User: The target is the DUF2384 domain-containing protein from Sphingomonas, and the binder is an antibody Fv.

Target sequence: MAPATGKPMAGKRFSRFKPAMPREEAARQGVIAGAAWSVFQDRDAVMAFLNTHRDDLGGRPLDIAIASDDGLRTVRDVLATLPV

Starting heavy and light chains: VH: EVQLQESGPSLVKPSQTLSLTCSVTGDSITSDSWSWIRKFPGNKLEYMGYINRNGGATYHPSLKSRISITRDTSKNQYYLQLNSVTTEDTATYYCARGSGDYWGQGTSVTVSS VL: DIVLTQSPATLSVTPGDSVSLSCRASQSIGKIIHWYQQKSHESPRLLIKYDSTRVSGIPSRFSGSGSGTDFTLSINSVETEDFGMYFCQQDWSLPVTFGGGTKLEIK

Predicted starting complex, target first:
Amino acid sequence: MAPATGKPMAGKRFSRFKPAMPREEAARQGVIAGAAWSVFQDRDAVMAFLNTHRDDLGGRPLDIAIASDDGLRTVRDVLATLPV
Amino acid sequence: EVQLQESGPSLVKPSQTLSLTCSVTGDSITSDSWSWIRKFPGNKLEYMGYINRNGGATYHPSLKSRISITRDTSKNQYYLQLNSVTTEDTATYYCARGSGDYWGQGTSVTVSS
Amino acid sequence: DIVLTQSPATLSVTPGDSVSLSCRASQSIGKIIHWYQQKSHESPRLLIKYDSTRVSGIPSRFSGSGSGTDFTLSINSVETEDFGMYFCQQDWSLPVTFGGGTKLEIK
């Protein structure tokens, strides 16, 4: 059995024991990272947004956005409402 | 299996409101986003808008002043209202799950005097 | 609005031919492009999402590729049931938009 290579998602996450991210999830991660960047223009602000639990989403924005097409749309809509 | 079915009038007079219903079976409308798309004569598709799992709606900017997408979770239905229609609104109207993997059969709507 | 330009408008082929359908975006859309087939008197059918991910049940002769602004749907060895309209769609930026379509027809 080949070991999991722990391929990082875009951003800071990696692990030797995690499987490669599915193609759809990787694409959604790219979209949401780009959308957050266009709002915040600041790496630390982007990471804080994506990784901080929000009650209106029921989880971390990153996790919600990558989990489904609907999740991506919901998080993107939240970004559109943020003061900047 | 997820199924969507559009219902509503096939003929609407100019200046009136077009109202369509999408009935969904095999999935809960609160677990995904749900869209309205129309196809004009000449095969041009327009994504009119969607309602997300939280009930928030997002609309195409050109329609924003006259469109409303709402839902009734107890009936597992969502709705399109398009106010002040003109002959330019003549199209086949589709409801679809937001990811685009399930579509209704479409309903032809003609706007004519 | 992001404009998606599909070319050619019409593609006439014989069953067994391999074809490529183009979709060009007016600005970068990453890989957030989806491909639909619509046959006469049917609803659109999702073939490919996120540039290259084939939807469950779609034959392997369909494939997608591209990045940025230039995207391609390829059909390897066209079958008679493949004739119809093909649309690309982007969901990178609101509003969601479709291309003008390519008609695949029998020569």
């Amino acid at each position: 059995m080949a070991p999991a290579t722990g391929k990082p998602m875009a951003g800071k996450r990696f692990s030797r024991f995690k499987p490669a991210m599915p193609r759809e999830e990787a694409a959604r991660q790219g979209v949401i990272a780009g959308a957050a960047w266009s709002v915040f223009q600041d790496r630390d602000a982007v990471m804080a947004f994506l990784n901080t639990h929000r009650d209106d989403l029921g989880g971390r924005p990153l996790d919600i956005a990558i989990a489904s097409d609907d999740g991506l749309r919901t998080v993107r809509d939240v970004l559109a409402t943020l003061p900047v | 299996e997820v199924q969507l079915q559009e219902s509503g009038p096939s003929l609407v007079k100019p200046s009136q409101t077009l109202s369509l219903t999408c009935s969904v079976t095999g999935d809960s409308i609160t677990s995904d986003s749900w869209s309205w798309i129309r196809k004009f004569p000449g095969n041009k598709l327009e994504y009119m808008g969607y309602i997300n799992r939280n009930g928030g709606a997002t609309y195409h900017p050109s329609l924003k002043s006259r469109i409303s997408i709402t839902r009734d979770t107890s009936k597992n239905q969502y709705y399109l209202q398009l106010n002040s229609v003109t002959t330019e609104d003549t199209a086949t109207y589709y409801c679809a799950r937001g990811s685009g993997d399930y579509w209704g059969q479409g309903t032809s709507v003609t706007v004519s005097s | 609005d992001i404009v998606l330009t599909q070319s050619p408008a019409t593609l006439s082929v014989t069953p067994g031919d391999s074809v490529s359908l183009s979709c060009r975006a007016s600005q970068s859309i990453g890989k957030i492009i989806h491909w639909y087939q619509q046959k006469s008197h049917e609803s659109p059918r999702l073939l490919i999402k996120y540039d290259s991910t084939r939807v469950s049940g779609i034959p392997s002769r369909f494939s997608g590729s591209g990045s940025g602004t230039d995207f391609t749907l390829s059909i390897n060895s066209v079958e008679t049931e493949d004739f119809g309209m093909y649309f690309c769609q982007q969901d990178w930026s609101l509003p969601v938009t479709f291309g003008g379509g390519t008609k695949l027809e029998i020569k």

Structures and effects here are all computed: a structure prediction model's rating of the interface, not an assay, decides each outcome. Numbering is sequential along each chain. Step one joins two heavy-chain substitutions, Ser33Ala/Tyr50Glu. What did the old residues touch, and what follows?

Model: Heavy-chain Ser33 makes a backbone hydrogen bond to target Asp70. Heavy-chain Tyr50 lies against target Arg73 and hydrogen-bonds to target Asp77. The pair is expected to reduce affinity, so the starting design remains the template. The new side chains have no reliable placement. A likely reason is that Glu50 brings negative charge near Asp77 and gives up the aromatic ring.

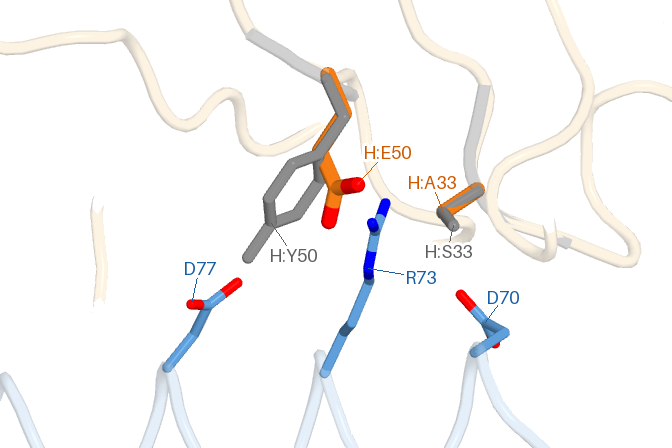
Heavy-chain Tyr50Glu and Ser33Ala near target Asp70, Arg73 and Asp77, with old side chains gray, new ones orange and target residues blue. These views use one predicted model apiece and draw its polar contacts as dashes; the text goes by what most predictions agree on, which may be fewer bonds.

User: The next step stays in CDR-H2, with heavy-chain Asn52Ile/Arg53Tyr. What is at stake there?

Model: Asn52 hydrogen-bonds to target Asp77. Arg53 forms a salt bridge with target Asp70 and a hydrogen bond to target Ser68. With both replaced, the modelled interaction gets weaker. The new contacts can't be read with confidence, but tyrosine lacks the positive charge that arginine offers Asp70, which probably matters.

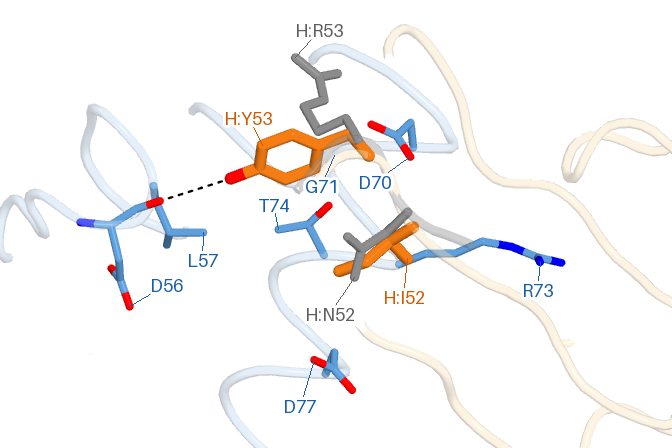
Heavy-chain Arg53Tyr and Asn52Ile, with target Asp70, Arg73 and Asp77 among the residues drawn.

User: Now one substitution per chain: heavy-chain Asp32Ile and light-chain Ile32Ser. What does each old residue do?

Model: Heavy-chain Asp32 sits close to target Asp70, an apparent clash of like charges. Light-chain Ile32 rests on target Ala27 and Val31. Together the substitutions are predicted to impair binding. No dependable new pose emerges. Serine is small and polar, a poor match for that greasy patch, and removing the acid from the heavy chain doesn't compensate.

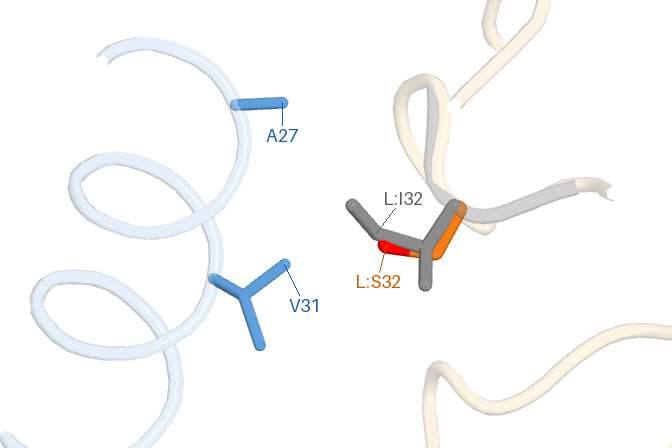
Light-chain Ile32Ser beside target Ala27 and Val31.

User: Heavy-chain Tyr50 comes up again, this time as Tyr50Leu/Ser99Asn. How does this compare with the template?

Model: Tyr50 still has its contacts with target Arg73 and Asp77, while heavy-chain Ser99, in CDR-H3, touches target Asp69. The double variant is a poorer predicted binder. Its new contacts are uncertain. Leucine keeps some bulk but has no polar group to offer Asp77, a plausible cause, though Ser99Asn may contribute.

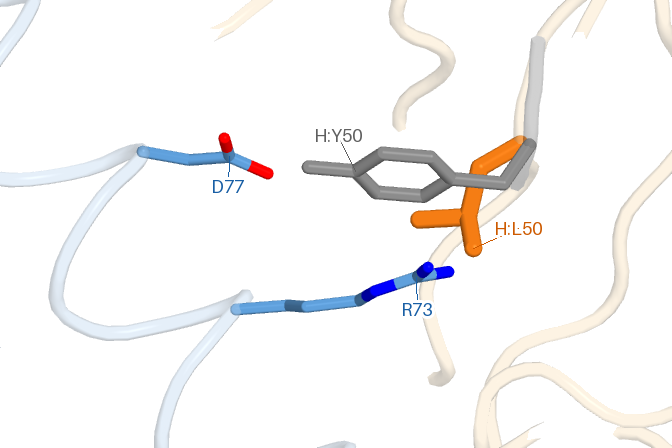
Heavy-chain Tyr50Leu near target Arg73 and Asp77.

User: What about heavy-chain Thr58Trp with light-chain Tyr50Phe?

Model: Thr58 only grazes target Asp77. Light-chain Tyr50, in CDR-L2, is far busier: it covers target Glu24, Ala27, Arg28 and Asp69, and hydrogen-bonds to Asp69. This step is expected to hurt. The model gives no trustworthy view of the new side chains. Phenylalanine keeps the ring but loses the hydroxyl, which may cost the bond to Asp69; the bulky tryptophan could also be to blame.

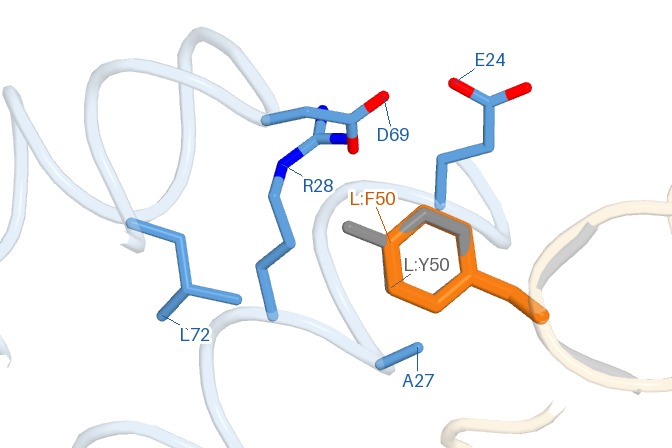
Light-chain Tyr50Phe, with target Glu24, Ala27, Arg28, Asp69 and Leu72.

User: Next come two light-chain substitutions, Lys31Phe/Leu94Arg. Were the old residues doing much?

Model: Very little. Lys31 has no steady target contact, and Leu94 just brushes target Arg76 and Asp77. The pair is predicted to improve binding and becomes the new template. Arg94 now forms a salt bridge with Asp77, despite lying near the like-charged Arg76. Phe31 finds no steady contact, but heavy-chain Asp32 now touches target Asp70 and heavy-chain Ser33 gains a hydrogen bond to target Arg73. The new salt bridge is the likeliest source of the gain, though the step doesn't isolate it.

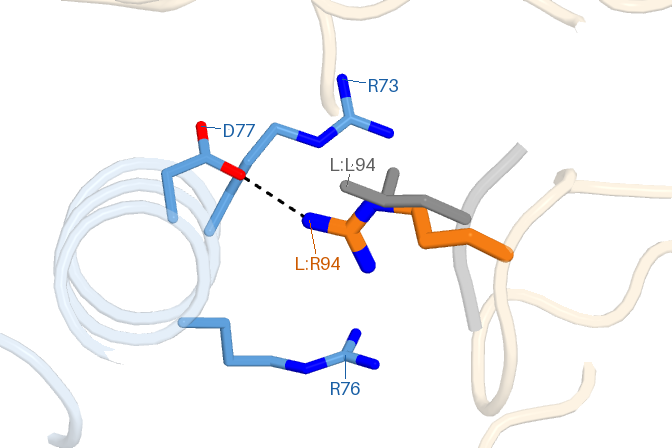
Light-chain Leu94Arg near target Arg73, Arg76 and Asp77.

User: From that template, three charged residues change: heavy-chain Asp32Lys, light-chain Lys49His and light-chain Arg94Gln. What happens?

Model: Asp32 sits against target Asp70, Lys49 forms salt bridges with target Glu24 and Asp69, and Arg94 has its salt bridge with Asp77. The modelled interaction gets much weaker, and the new contacts stay unresolved. Two positively charged partners of target acids have gone from the light chain, a probable cause. Placing a lysine near Asp70 doesn't make up for it.

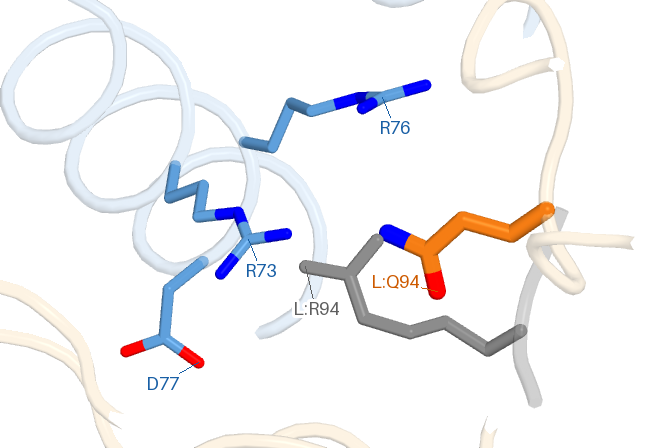
Light-chain Arg94Gln near target Arg73, Arg76 and Asp77.

User: Light-chain Tyr50His/Arg94Lys looks gentler, since lysine keeps the charge. Is it?

Model: Tyr50 spans target Ala27, Arg28 and Asp69, with its hydrogen bond to Asp69, and Arg94 pairs with Asp77. Even so, the pair is expected to reduce affinity sharply. The replacements can't be placed confidently. Histidine's smaller, more polar ring may cover the surface less well, but the contacts don't show which substitution does the damage.

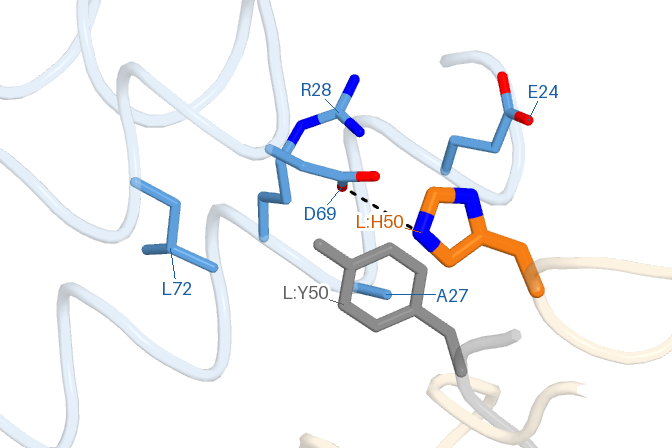
Light-chain Tyr50His, with target Glu24, Ala27, Arg28, Asp69 and Leu72.

User: The following step is heavy-chain Gly98Ala with light-chain Thr53Asp. What do those positions contribute?

Model: Gly98, in CDR-H3, makes a backbone hydrogen bond to target Arg73, and Thr53 rests on target Glu24. The combination is predicted to impair binding, with no clear new pose. Aspartate at 53 would put negative charge beside Glu24, a likely repulsion.

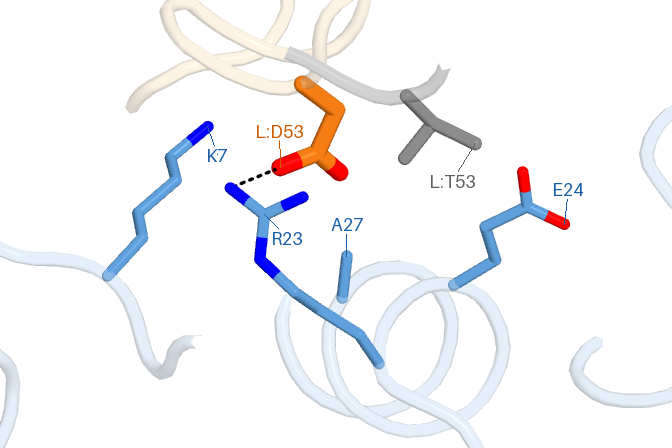
Light-chain Thr53Asp near target Lys7, Arg23, Glu24 and Ala27.

User: And heavy-chain Ser99Gln with light-chain Tyr50Thr?

Model: Ser99 touches target Asp69, the same residue that light-chain Tyr50 hydrogen-bonds to while covering Ala27 and Arg28. This is a much poorer predicted binder, and its new contacts are unsettled. Threonine keeps a hydroxyl but loses the aromatic ring, so lost coverage is a reasonable suspect.

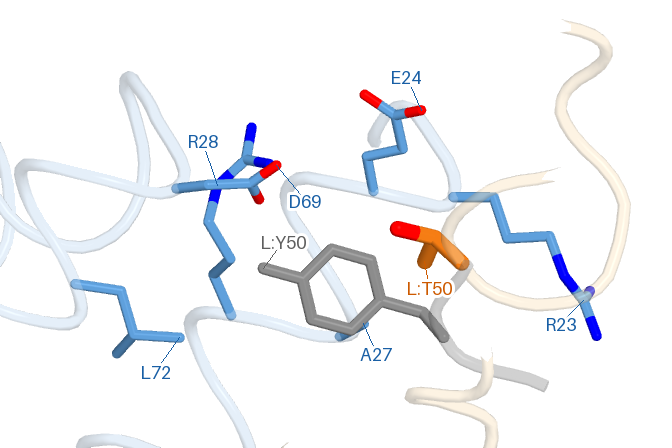
Light-chain Tyr50Thr, with target Glu24, Ala27, Arg28 and Asp69 among the residues drawn.

User: Now a triple: heavy-chain Ser31Gly/Ser99Glu and light-chain Asp91Leu. What did they hold?

Model: Ser31 scarcely reaches target Asp70, and Ser99 touches Asp69. Light-chain Asp91, in CDR-L3, forms salt bridges with target Arg73 and Arg76, plus a backbone hydrogen bond to Arg76. The triple is expected to hurt, and the model can't fix its new contacts. Charge offers a simple explanation: leucine can't pair with the arginines, and Glu99 would sit near an acid.

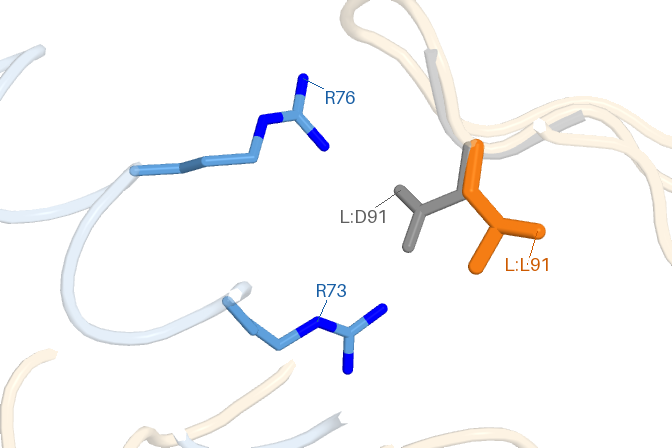
Light-chain Asp91Leu near target Arg73 and Arg76.

User: Next is light-chain Gly30Tyr/Thr53Ile, again compared with the template. What changes?

Model: Gly30 has no steady target contact, while Thr53 rests on Glu24. The pair is predicted to improve binding by a wide margin and is carried forward as the template. Ile53 now touches both target Arg23 and Glu24, and Phe31 gains contact with target Ala27. Tyr30 itself has no steady contact. The larger side chain at 53 probably helps by covering more surface, but Tyr30's share is unknown.

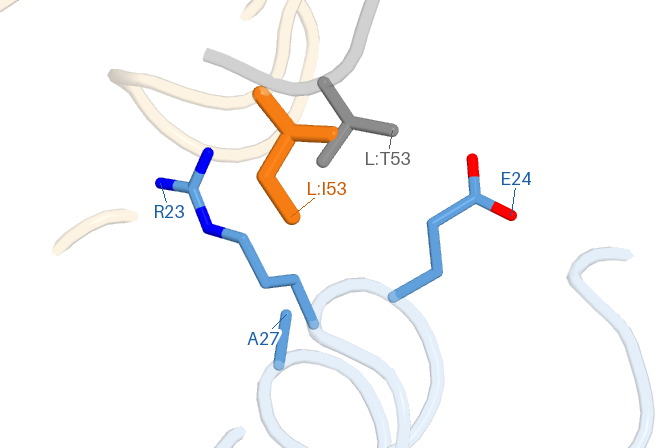
Light-chain Thr53Ile near target Arg23, Glu24 and Ala27.

User: What if both chains lose Tyr50, as heavy-chain Tyr50Asn and light-chain Ile32Leu/Tyr50Ile?

Model: Heavy-chain Tyr50 touches target Arg73 and Asp77, with a hydrogen bond to the latter. Light-chain Tyr50 covers Ala27, Arg28, Val31 and Leu72 and hydrogen-bonds to Asp69, while Ile32 touches Val31. The modelled interaction gets far weaker. Heavy-chain Asn50 has no steady contact, and light-chain Ile50 keeps only Ala27. Leu32 still meets Val31, and Ile53 gains Ala27, but light-chain Trp92 loses target Gly34. Losing two aromatic, hydrogen-bonding side chains is the likely reason.

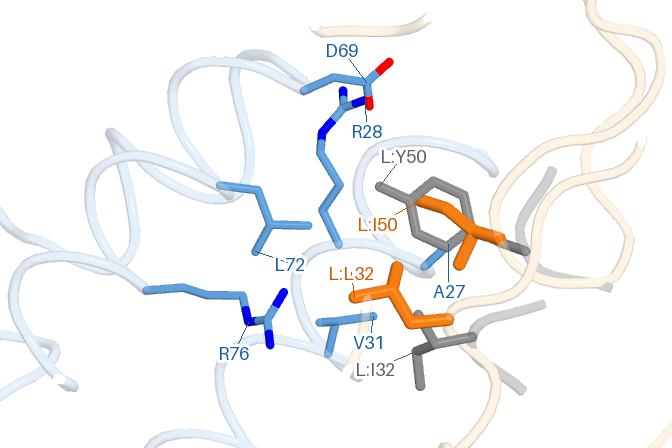
Light-chain Tyr50Ile and Ile32Leu, with target Ala27, Val31, Asp69 and Leu72 among the residues drawn.

User: Then heavy-chain Asn52Ser with light-chain Phe31Leu/Ile53Thr?

Model: Asn52 hydrogen-bonds to Asp77, Phe31 covers Ala27, Gly30 and Val31 of the target, and Ile53 touches Arg23 and Glu24. The triple is expected to reduce affinity greatly. Ser52 has no steady contact, Leu31 only skims Val31, and Thr53 keeps Glu24 alone. Light-chain Tyr30 does reach target Ser38, yet light-chain Ser52 loses its hydrogen bond to Arg23. Smaller side chains at 31 and 53 probably leave the surface less covered.

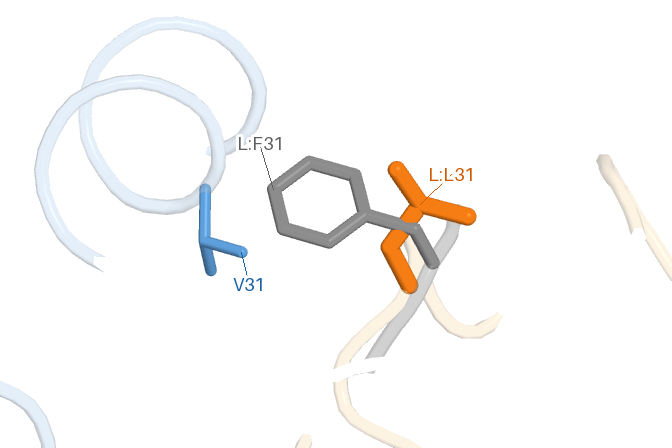
Light-chain Phe31Leu beside target Val31.

User: The next step is light-chain Asp91Ile/Arg94Asn. What are those two doing in the template?

Model: Asp91 makes a backbone hydrogen bond to target Arg76, and Arg94 forms the salt bridge with Asp77. Replacing both gives a far poorer predicted binder, without a reliable new pose. Asparagine has no charge to pair with Asp77, which probably counts, though Asp91Ile also removes a charge near the target's arginines.

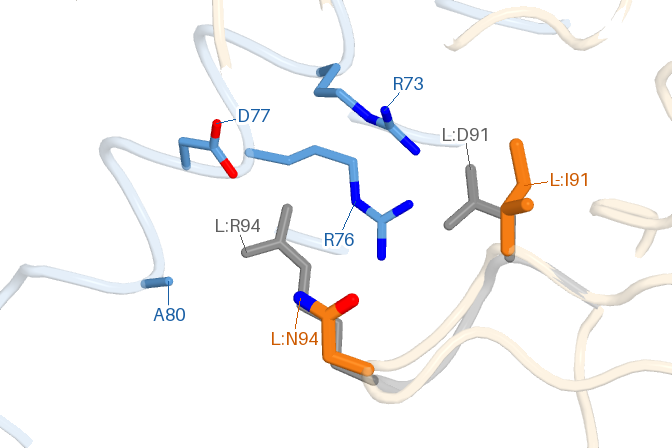
Light-chain Arg94Asn and Asp91Ile near target Arg73, Arg76, Asp77 and Ala80.

User: How about heavy-chain Asn52Arg with light-chain Tyr50Phe/Trp92Tyr?

Model: Asn52 has its hydrogen bond to Asp77, and light-chain Tyr50 its broad contacts and bond to Asp69. Trp92 covers target Gly34 and Ala35 and makes a backbone hydrogen bond to Arg76. The triple is predicted to impair binding severely, and its contacts remain unclear. Phenylalanine again lacks the hydroxyl, and tyrosine is smaller than tryptophan; either could matter.

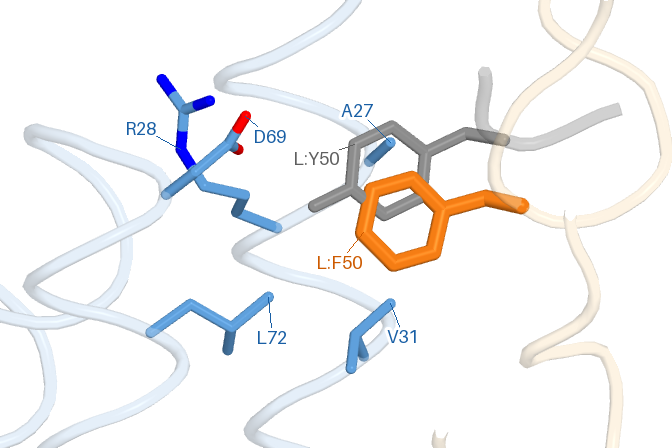
Light-chain Tyr50Phe, with target Ala27, Arg28, Val31, Asp69 and Leu72.

User: And light-chain Tyr50Arg/Ile53Asn?

Model: These neighbours cover much of the target's helical surface: Tyr50 over Ala27, Arg28, Val31 and Leu72, Ile53 over Arg23 and Glu24. The change is expected to hurt badly. No firm new contacts appear. Arg50 would bring positive charge near Arg28 while losing the ring, a plausible problem.

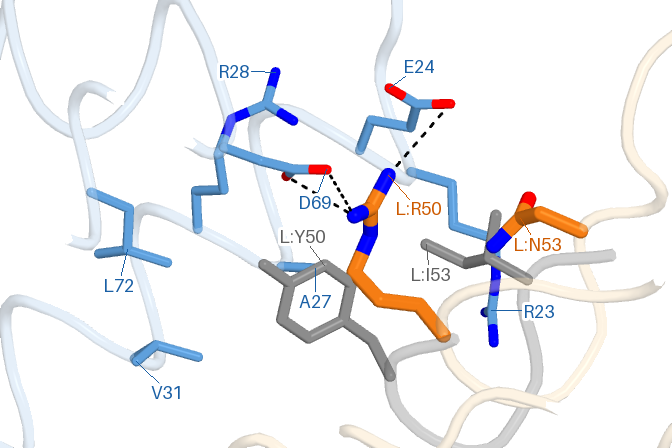
Light-chain Tyr50Arg and Ile53Asn, with target Arg23, Glu24, Arg28 and Asp69 among the residues drawn.

User: Now heavy-chain Asn52Ser with light-chain Ile29Val/Ile32Val?

Model: Asn52 hydrogen-bonds to Asp77, Ile32 touches Val31, and Ile29 has no steady target contact. The triple is expected to enhance affinity and becomes the template. Ser52 merely grazes Asp77, Val32 keeps Val31, Val29 still touches nothing steadily, and Trp92 gains Val31. These modest shifts don't clearly explain the gain.

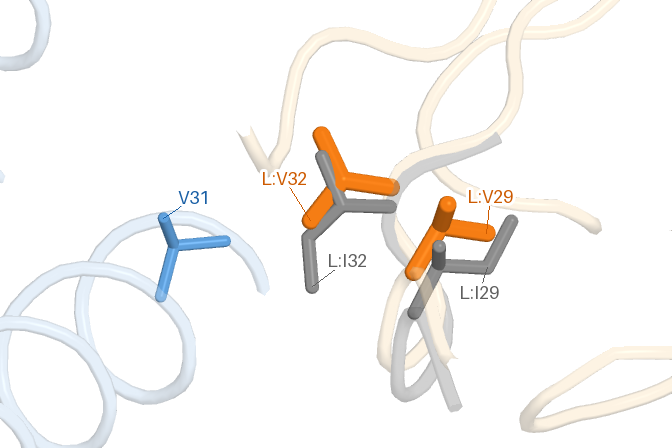
Light-chain Ile32Val and Ile29Val near target Val31.

User: Which design finishes best, and what does this target want from a binder?

Model: The last template is the best overall, and a far better predicted binder than the start.

Final heavy and light chains: VH: EVQLQESGPSLVKPSQTLSLTCSVTGDSITSDSWSWIRKFPGNKLEYMGYISRNGGATYHPSLKSRISITRDTSKNQYYLQLNSVTTEDTATYYCARGSGDYWGQGTSVTVSS VL: DIVLTQSPATLSVTPGDSVSLSCRASQSVYFVIHWYQQKSHESPRLLIKYDSIRVSGIPSRFSGSGSGTDFTLSINSVETEDFGMYFCQQDWSRPVTFGGGTKLEIK

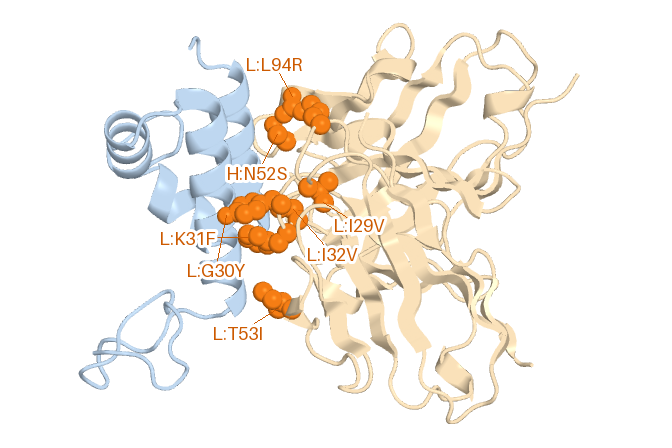
The whole final complex, target pale blue and binder pale orange, with side chains that differ from the start as orange spheres.

Most substitutions came in groups, so these lessons are what the predictions favor, not proven effects of single residues.

Light-chain position 50 wants tyrosine, which pairs a broad ring with a hydrogen bond to Asp69. Every step replacing it, with Phe, His, Thr, Ile or Arg, fares worse. Heavy-chain Tyr50 looks similar: Glu, Leu and Asn all appear in weaker designs.

Around target Ala27 and Val31, light-chain position 32 suits Ile or Val, while Ser appears only in a poorer design. Phe31 and Trp92 add aromatic cover. At light-chain 53, Ile is favored over Thr, Asn or Asp.

Charge should complement the target. Light-chain Lys49 faces Glu24 and Asp69, heavy-chain Arg53 faces Asp70, and light-chain Arg94 faces Asp77; even Lys at 94 appears in a much weaker design. Keep light-chain Asp91 near the target's arginines.

Heavy-chain 52 can be Ser in a good design, so Asn's hydrogen bond seems dispensable. Avoid adding acids beside Glu24, Asp69 or Asp77, and avoid trimming the side chains that cover the helices.